Student: The target is valyl-tRNA synthetase from Achromobacter, possibly just one domain: MYLRLISTAVALAATSAVFGASVSAEDRKACSVTSSLGKTVMQARQAGMPMSELMDVFSKPGRADDGEFGRSLVDWAFEDPRYSTEEAKERAIRDFENEVYRACYQRAKERASQK

The starting nanobody, numbered sequentially along its chain, is: QVQLQESGGGLVQPGGSLRLSCAASGRTSGIFAGSWFRQAPGKEREFVAVAVRVLGMTFYADSVQGRFTVSRDDAKNTVYLQMNSLKPEDTAVYYCAIAIEEGFGLFYLYWGQGTQVTVSS

Predicted complex (target, then binder):
């Protein structure tokens, strides 16, 4: 009575969890464009453009659902006072640009981890 | 969905000019910015220029500043890239990309197939 030893090779399929790629150059550039829009919005705010007029910039081309992001930038920018000195205006403009870039970059990180 | 049709690539001598076009069709609401990227053989794709829909904003890579001009025709949903004073280092496949609102930010969700630009003597 021969016992045949059957060698079962267990092939372990190693599924490597690859960490999400870093934020792409394209998404970093998208955030630079996004923050430049924020800069321009705050420049208009500090130059004394009324909120309603600046909101209209983001409403006229889009009766559809576009322009919501631009209008949220306007709402955000008007949380700051209009400063009286050029130095304070320039700080407000730079700080807002940086805040917008940071918020965009957090979304870009989420996009990278979803890919 | 947005479909992009690029045109205007070709072979040109150094110092020459080309005009690229990118026509967008389909659901074009929400298009915020039209951009050009390029990729040379063996290199990563790089930014060239962007035209933002509102406020007349345009931005350029340093390597093309003063030689290239990006513009838009909103009635035709078309983005253009005028390329002047072309150099051999401008040789690449040029891609049109469309930025739309996605979460907090304007991200490139739609890409063209690319058009070849070759600058050689």
């Amino acid at each position: 009575m021969y016992l045949r030893l059957i060698s079962t090779a267990v092939a372990l399929a190693a599924t490597s969890a690859v960490f999400g790629a870093s934020v792409s150059a394209e998404d970093r550039k998208a955030c630079s464009v996004t923050s430049s829009l924020g800069k321009t919005v705050m420049q208009a705010r500090q130059a004394g453009m009324p909120m309603s007029e600046l909101m209209d910039v983001f409403s006229k081309p889009g009766r559809a659902d576009d322009g919501e992001f631009g209008r949220s930038l306007v709402d955000w920018a008007f949380e700051d006072p209009r400063y009286s000195t050029e130095e304070a205006k320039e700080r407000a403009i730079r700080d807002f640009e940086n805040e917008v870039y940071r918020a965009c970059y957090q979304r870009a990180k989420e996009r990278a981890s979803q890919k | 969905q947005v479909q992009l049709q690029e045109s205007g690539g070709g072979l040109v001598q150094p110092g020459g000019s080309l005009r690229l076009s990118c026509a967008a069709s389909g659901r074009t609401s929400g298009i915020f910015a039209g951009s050009w990227f390029r990729q040379a053989p063996g290199k990563e794709r790089e930014f060239v220029a962007v035209a933002v829909r509102v406020l007349g904003m345009t931005f350029y890579a340093d390597s093309v500043q003063g030689r290239f001009t990006v513009s838009r025709d909103d009635a035709k949903n078309t983005v253009y890239l005028q390329m002047n004073s072309l150099k051999p280092e401008d040789t690449a496949v040029y891609y049109c990309a469309i930025a739309i609102e996605e979460g907090f930010g304007l991200f490139y969700l739609y890409w063209g197939q690319g058009t070849q630009v070759t600058v050689s003597s």

Tutor: Every structure and binding outcome here is computed rather than measured.

Student: What happens with Arg53 to Ile, Phe104 to Ser, Phe107 to Tyr and Leu109 to Phe in the binder?

Tutor: Arg53 in CDR2 forms a salt bridge with target Asp66. In CDR3, Phe104 lies against target Phe69 and Trp76, Phe107 sits among target Ala30, Cys31, Cys104 and Arg111, and Leu109 grazes that arginine. Predicted binding is much weaker. No reliable pose emerges, and no single mutation can be blamed.

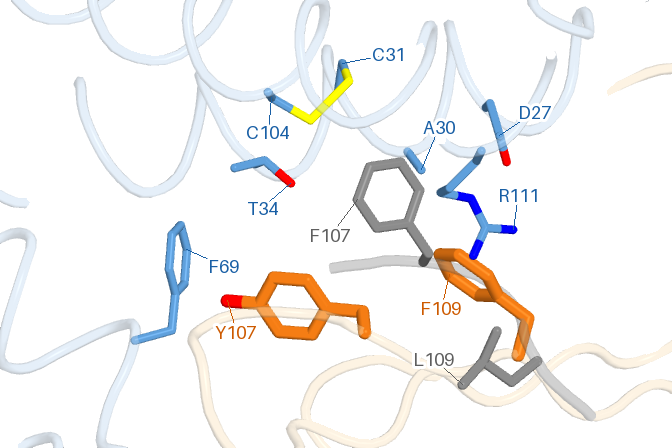
Phe107 to Tyr and Leu109 to Phe, overlaid on the earlier pose near target Cys31 and Arg111, with old side chains gray, new ones orange and target residues blue. Here and below, any dashes link polar atoms that lie close in one sampled model; the text follows the consensus of the predictions, so the two can differ.

Student: And Tyr108 to Phe alone?

Tutor: This CDR3 tyrosine rests on target Ala30. Predicted affinity is far lower. The placement becomes uncertain, and the contacts don't explain why losing a hydroxyl costs so much.

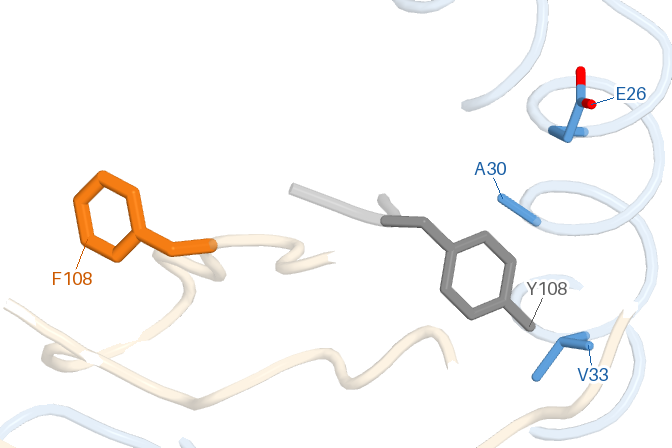
Tyr108 to Phe, overlaid near target Glu26, Ala30 and Val33.

Student: What about Tyr108 to Phe together with Phe32 to Tyr, Phe104 to Gly and Leu109 to Asp?

Tutor: Phe32 in CDR1 touches target Leu37, and the others start as described. Predicted binding is improved, so all four carry into the incumbent, the best design so far. Tyr32 and Phe108 keep their predecessors' partners, while Gly104 gives up most of its packing. Asp109 pairs with target Arg111, although binder Glu102 loses its bridge to target Arg107. The new charge pair may help, but the credit belongs to the set.

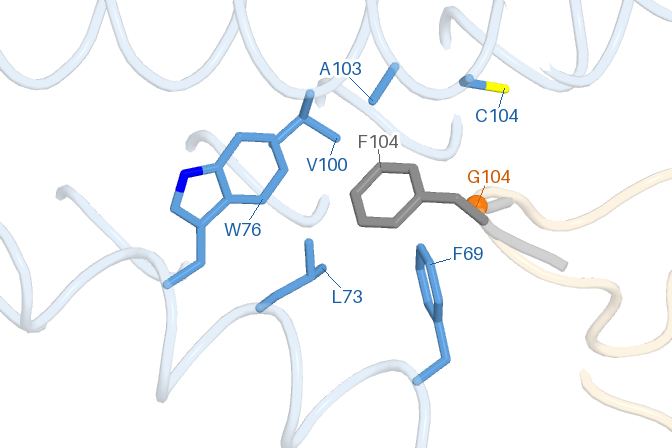
Phe104 to Gly, with target Phe69, Trp76, Val100 and Cys104.

Student: Next is Asp109 to Val.

Tutor: That removes the carboxylate facing target Arg111. The design scores far below the incumbent, with no dependable pose. Losing the salt bridge may contribute, as may valine's branching close to the backbone.

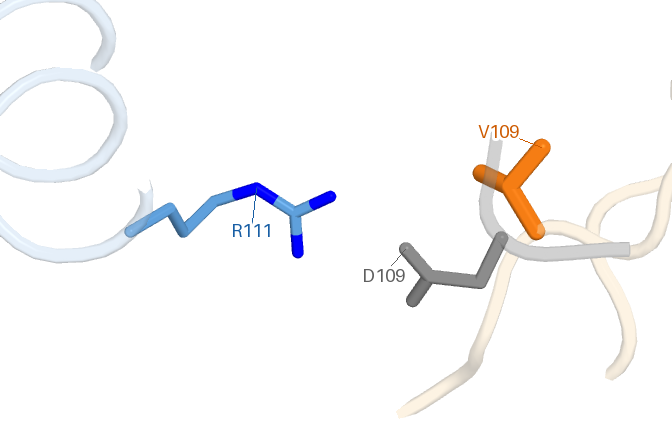
Asp109 to Val, overlaid beside target Arg111.

Student: How does Phe107 to Leu fare?

Tutor: The ring contacts target Asp27, Ala30, Cys31, Cys104, Arg107, Ala108 and Arg111. The predicted effect is strongly negative. Leucine still reaches Asp27, Arg107, Ala108 and Arg111, but loses Ala30 and both cysteines. It is probably too small to fill this pocket between helices.

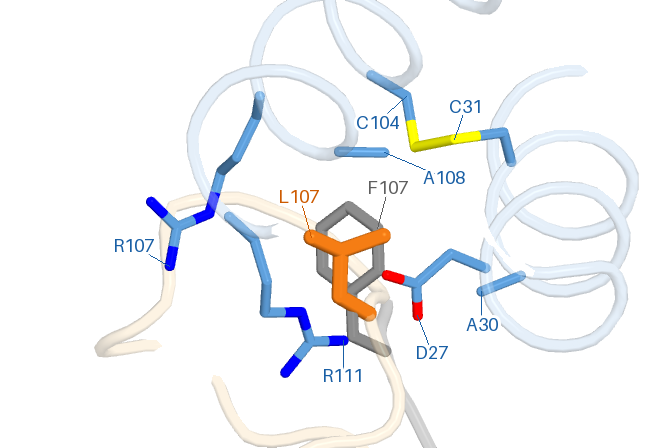
Phe107 to Leu, among target Ala30, Cys31, Cys104 and Arg111.

Student: And Phe108 to Gln?

Tutor: Phe108 covers target Ala30. Predicted binding is sharply reduced, and the nanobody has no clear placement. A flexible polar amide plausibly covers that methyl group less well than a ring does.

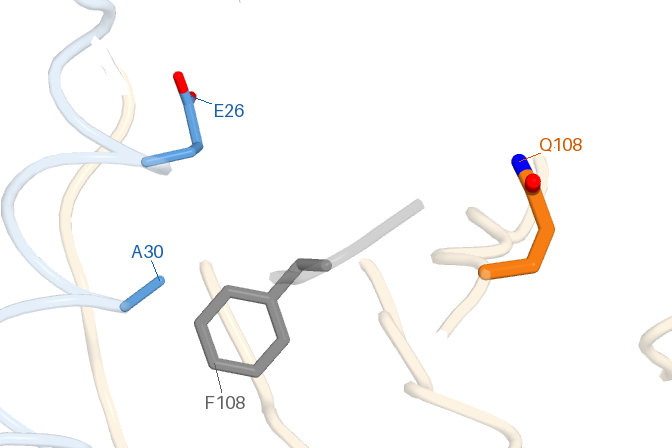
Phe108 to Gln, overlaid near target Glu26 and Ala30.

Student: What does Ala33 to Gly do?

Tutor: This CDR1 alanine makes no steady target contact. Predicted affinity is higher, and Gly33 joins the incumbent. Glycine makes no steady contact either, but neighboring Tyr32 leaves target Leu37 and gains hydrogen bonds to the target backbone at Asp66 and Gly70. Extra backbone freedom may let the tyrosine settle against that loop.

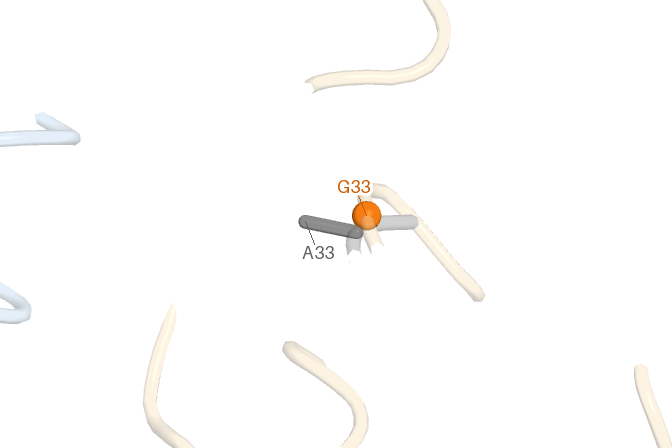
Ala33 to Gly, with no target residue close enough to draw.

Student: Now Tyr32 to Glu, Gly103 to Asp, Gly104 to Asn and Asp109 to Glu?

Tutor: Tyr32 hydrogen-bonds along the target backbone between Asp66 and Gly70, the CDR3 glycines skim the target, and Asp109 pairs with target Arg111. Predicted binding is far weaker, with no trustworthy pose. Glu32 could be repelled by the acidic loop, and replacing glycines could strain CDR3, but these effects aren't separated.

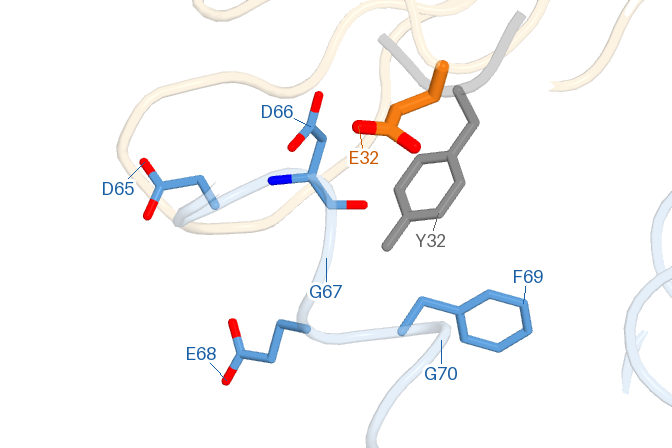
Tyr32 to Glu, overlaid near target Asp65, Asp66, Glu68 and Phe69.

Student: What about Ala99 to Leu, Ile100 to Lys, Glu102 to Asp and Asp109 to Leu?

Tutor: All are in CDR3. The first two lack steady contacts, Glu102 now bridges target Arg107 and Arg111, and Asp109 bridges Arg111. Predicted binding is essentially unchanged, so the incumbent stays. Asp102 keeps both bridges, Leu99 brushes target Val33, and Lys100 finds no partner. Leu109 only grazes Arg111, so that bridge is dispensable in this combination, though gains and losses may cancel.

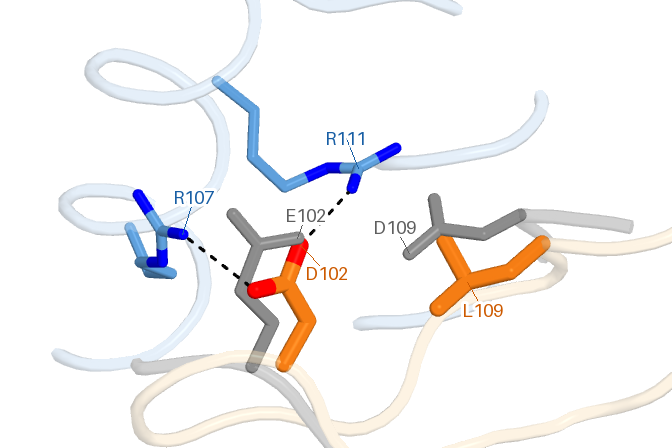
Glu102 to Asp and Asp109 to Leu, beside target Arg107 and Arg111.

Student: And Met57 to Arg, Glu101 to Asp, Gly104 to Ala and Gly105 to Asn?

Tutor: Met57 in CDR2 lies on target Ser36 and Leu37, Glu101 leans on target Phe69, and both glycines lightly touch target Thr34, Phe69 and Cys104. Predicted affinity is much lower. With no settled pose, I can only suspect the charge placed against Leu37 or crowding in CDR3.

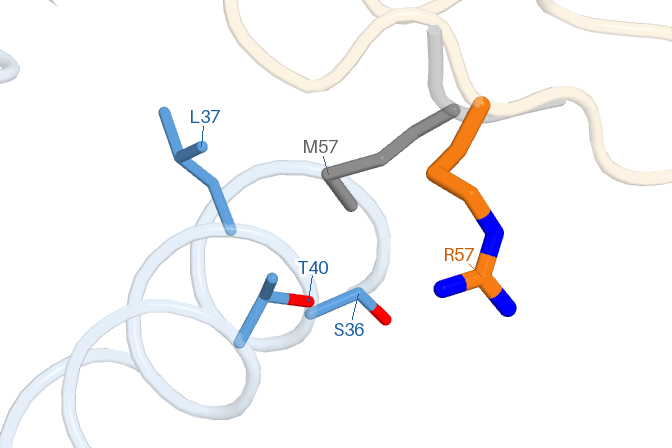
Met57 to Arg, overlaid near target Ser36, Leu37 and Thr40.

Student: How about Gly30 to Arg, Ile31 to Asn, Val50 to Tyr and Leu55 to Met?

Tutor: In CDR1, Gly30 and Ile31 lightly touch target Asp66. In CDR2, Val50 grazes target Val33, and Leu55 meets target Thr40 and Val57. The design scores about level with the incumbent and isn't kept. Arg30 bridges target Glu68, Asn31 has no steady partner, Tyr50 covers Val33, and Met55 reaches target Leu37, Thr40 and Phe58. The chemistry looks compatible, yet brings no net predicted gain.

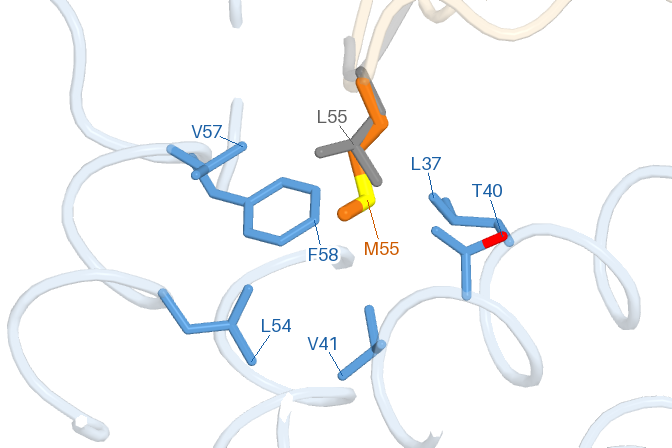
Leu55 to Met, among target Leu37, Thr40, Val57 and Phe58.

Student: Next come Gly30 to Asp, Arg53 to Ser, Leu106 to Ile and Phe107 to Leu.

Tutor: Gly30 and Arg53 face target Asp66. Leu106 in CDR3 lies on target Phe69 and hydrogen-bonds through its backbone to target Thr34, while Phe107 fills its pocket. Predicted binding is greatly reduced, and the pose is unresolved. Leu107 was already costly alone, and the added acid and lost arginine probably suit Asp66 poorly.

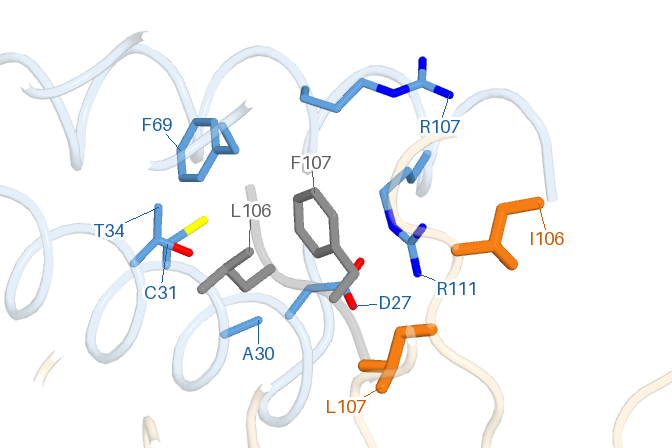
Leu106 to Ile and Phe107 to Leu, overlaid near target Cys31, Thr34 and Phe69.

Student: What of Glu102 to Tyr, Gly103 to Asp, Gly104 to His and Phe107 to Leu?

Tutor: Glu102 holds target Arg107 and Arg111, the glycines make glancing contacts, and Phe107 occupies the pocket. This design scores far below the incumbent. Tyr102 trades its bridges for packing on target Glu68 and Phe69, Asp103 and His104 touch target Arg107, and Leu107 misses target Ala30 and Cys31. The underfilled pocket and lost charge pairs are both plausible causes.

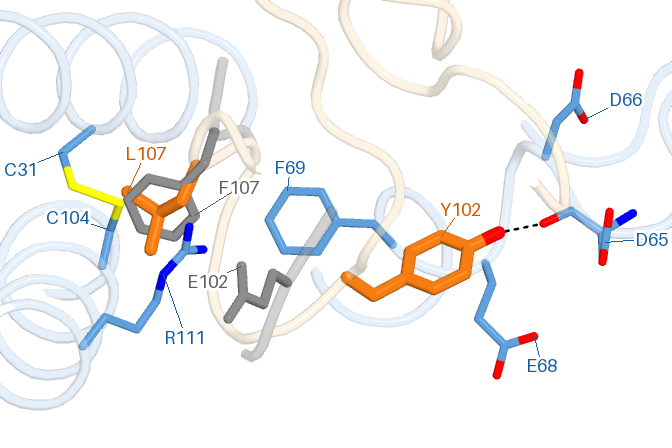
Glu102 to Tyr and Phe107 to Leu, with target Cys31, Glu68, Phe69 and Arg111.

Student: And Ser29 to Asp?

Tutor: This CDR1 serine has no steady partner on the target. The predicted effect is roughly neutral, and the incumbent stands. Aspartate only brushes target Ala64, probably too peripheral a contact to matter.

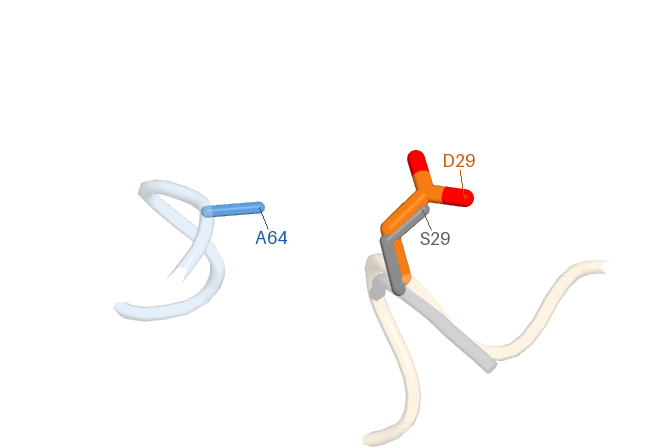
Ser29 to Asp, near target Ala64.

Student: What happens with Leu106 to Asn?

Tutor: Leu106 has its side chain on target Phe69 and its backbone bonded to target Thr34. Predicted binding is much weaker, and no convincing pose remains. Asparagine could offer the same backbone bond, so the likelier loss is nonpolar packing against the ring.

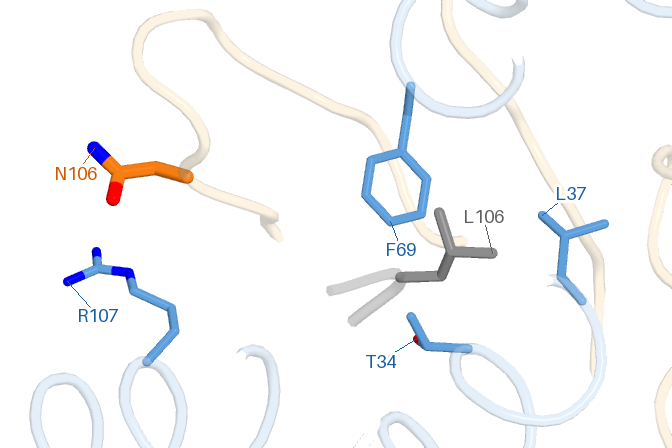
Leu106 to Asn, overlaid near target Thr34, Leu37 and Phe69.

Student: And Arg53 to Phe, Phe59 to Ala, Gly105 to Glu and Phe108 to Asp?

Tutor: Arg53 pairs with target Asp66, Phe59 in CDR2 rests on target Ser36, Gly105 skims target Thr34, and Phe108 covers target Lys29 and Ala30. Predicted affinity is far lower, with the placement uncertain. Removing a salt bridge and two rings while adding acids offers several possible causes.

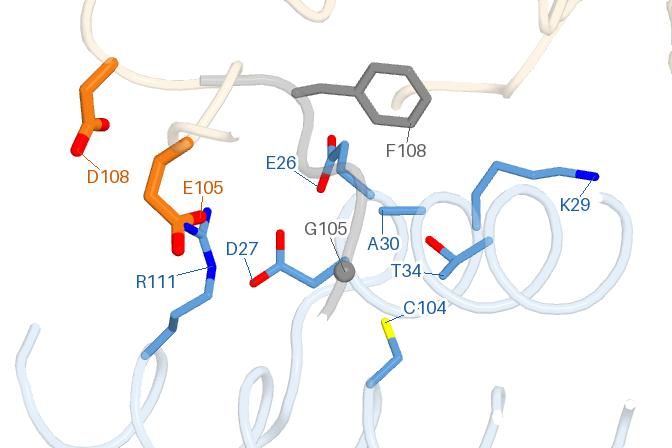
Gly105 to Glu and Phe108 to Asp, overlaid near target Lys29, Ala30 and Thr34.

Student: What about Ala99 to Leu alone?

Tutor: Ala99, at the base of CDR3, has no steady target contact. Predicted binding is stronger, and Leu99 is kept. It just reaches target Val33, while binder Tyr32 regains target Leu37. The larger side chain may brace the loops, since so light a contact explains little.

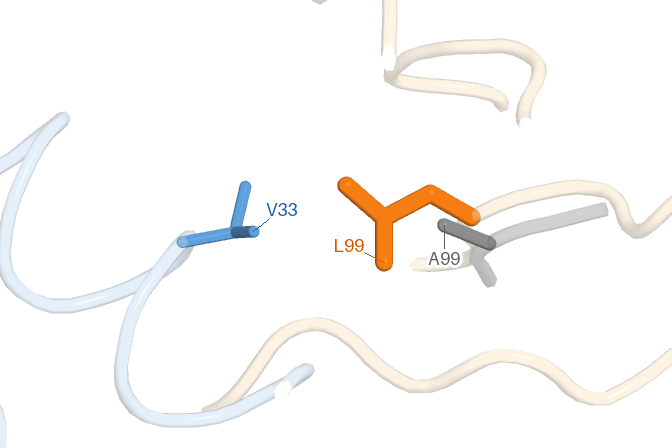
Ala99 to Leu, beside target Val33.

Student: Which design is best overall?

Tutor: That one, whose predicted affinity is much higher than the starting nanobody's. It carries Phe32 to Tyr, Ala33 to Gly, Ala99 to Leu, Phe104 to Gly, Tyr108 to Phe and Leu109 to Asp: QVQLQESGGGLVQPGGSLRLSCAASGRTSGIYGGSWFRQAPGKEREFVAVAVRVLGMTFYADSVQGRFTVSRDDAKNTVYLQMNSLKPEDTAVYYCAILIEEGGGLFFDYWGQGTQVTVSS

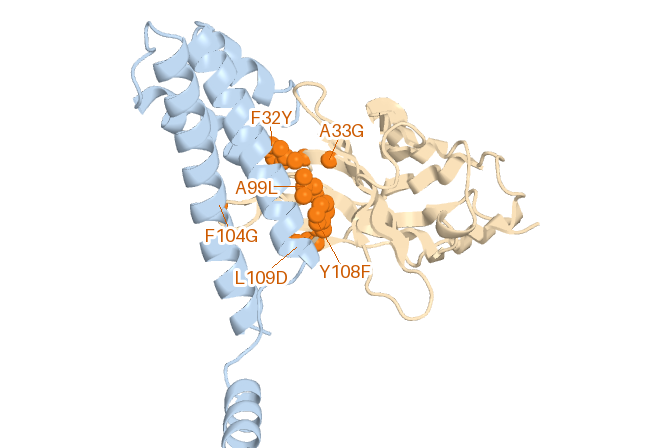
The final complex, with the target pale blue, the binder pale orange and side chains that differ from the start as orange spheres.

Student: So what does this target want from a binder?

Tutor: The predictions favor a nonpolar CDR3 core: Phe107 between the target's helices, Leu106 on target Phe69, and a ring at binder position 108 over target Ala30. Around it, they favor acids at binder positions 102 and 109 facing target Arg107 and Arg111, though the second is sometimes dispensable. Binder Tyr32 and Arg53 engage the loop around target Asp66, while Gly33 and Leu99 seem to help indirectly.

CDR2 adds nonpolar packing near target Leu37 and Phe58. Framework Phe37, Arg45 and Trp111 meet target Glu26, though their importance is untested.

In the binder, the predictions argue against shrinking Phe107, making Leu106 or Phe108 polar, and putting valine at 109. Replacing Arg53 or the glycines at 103 to 105 also looks risky, but that evidence comes only from combined mutations.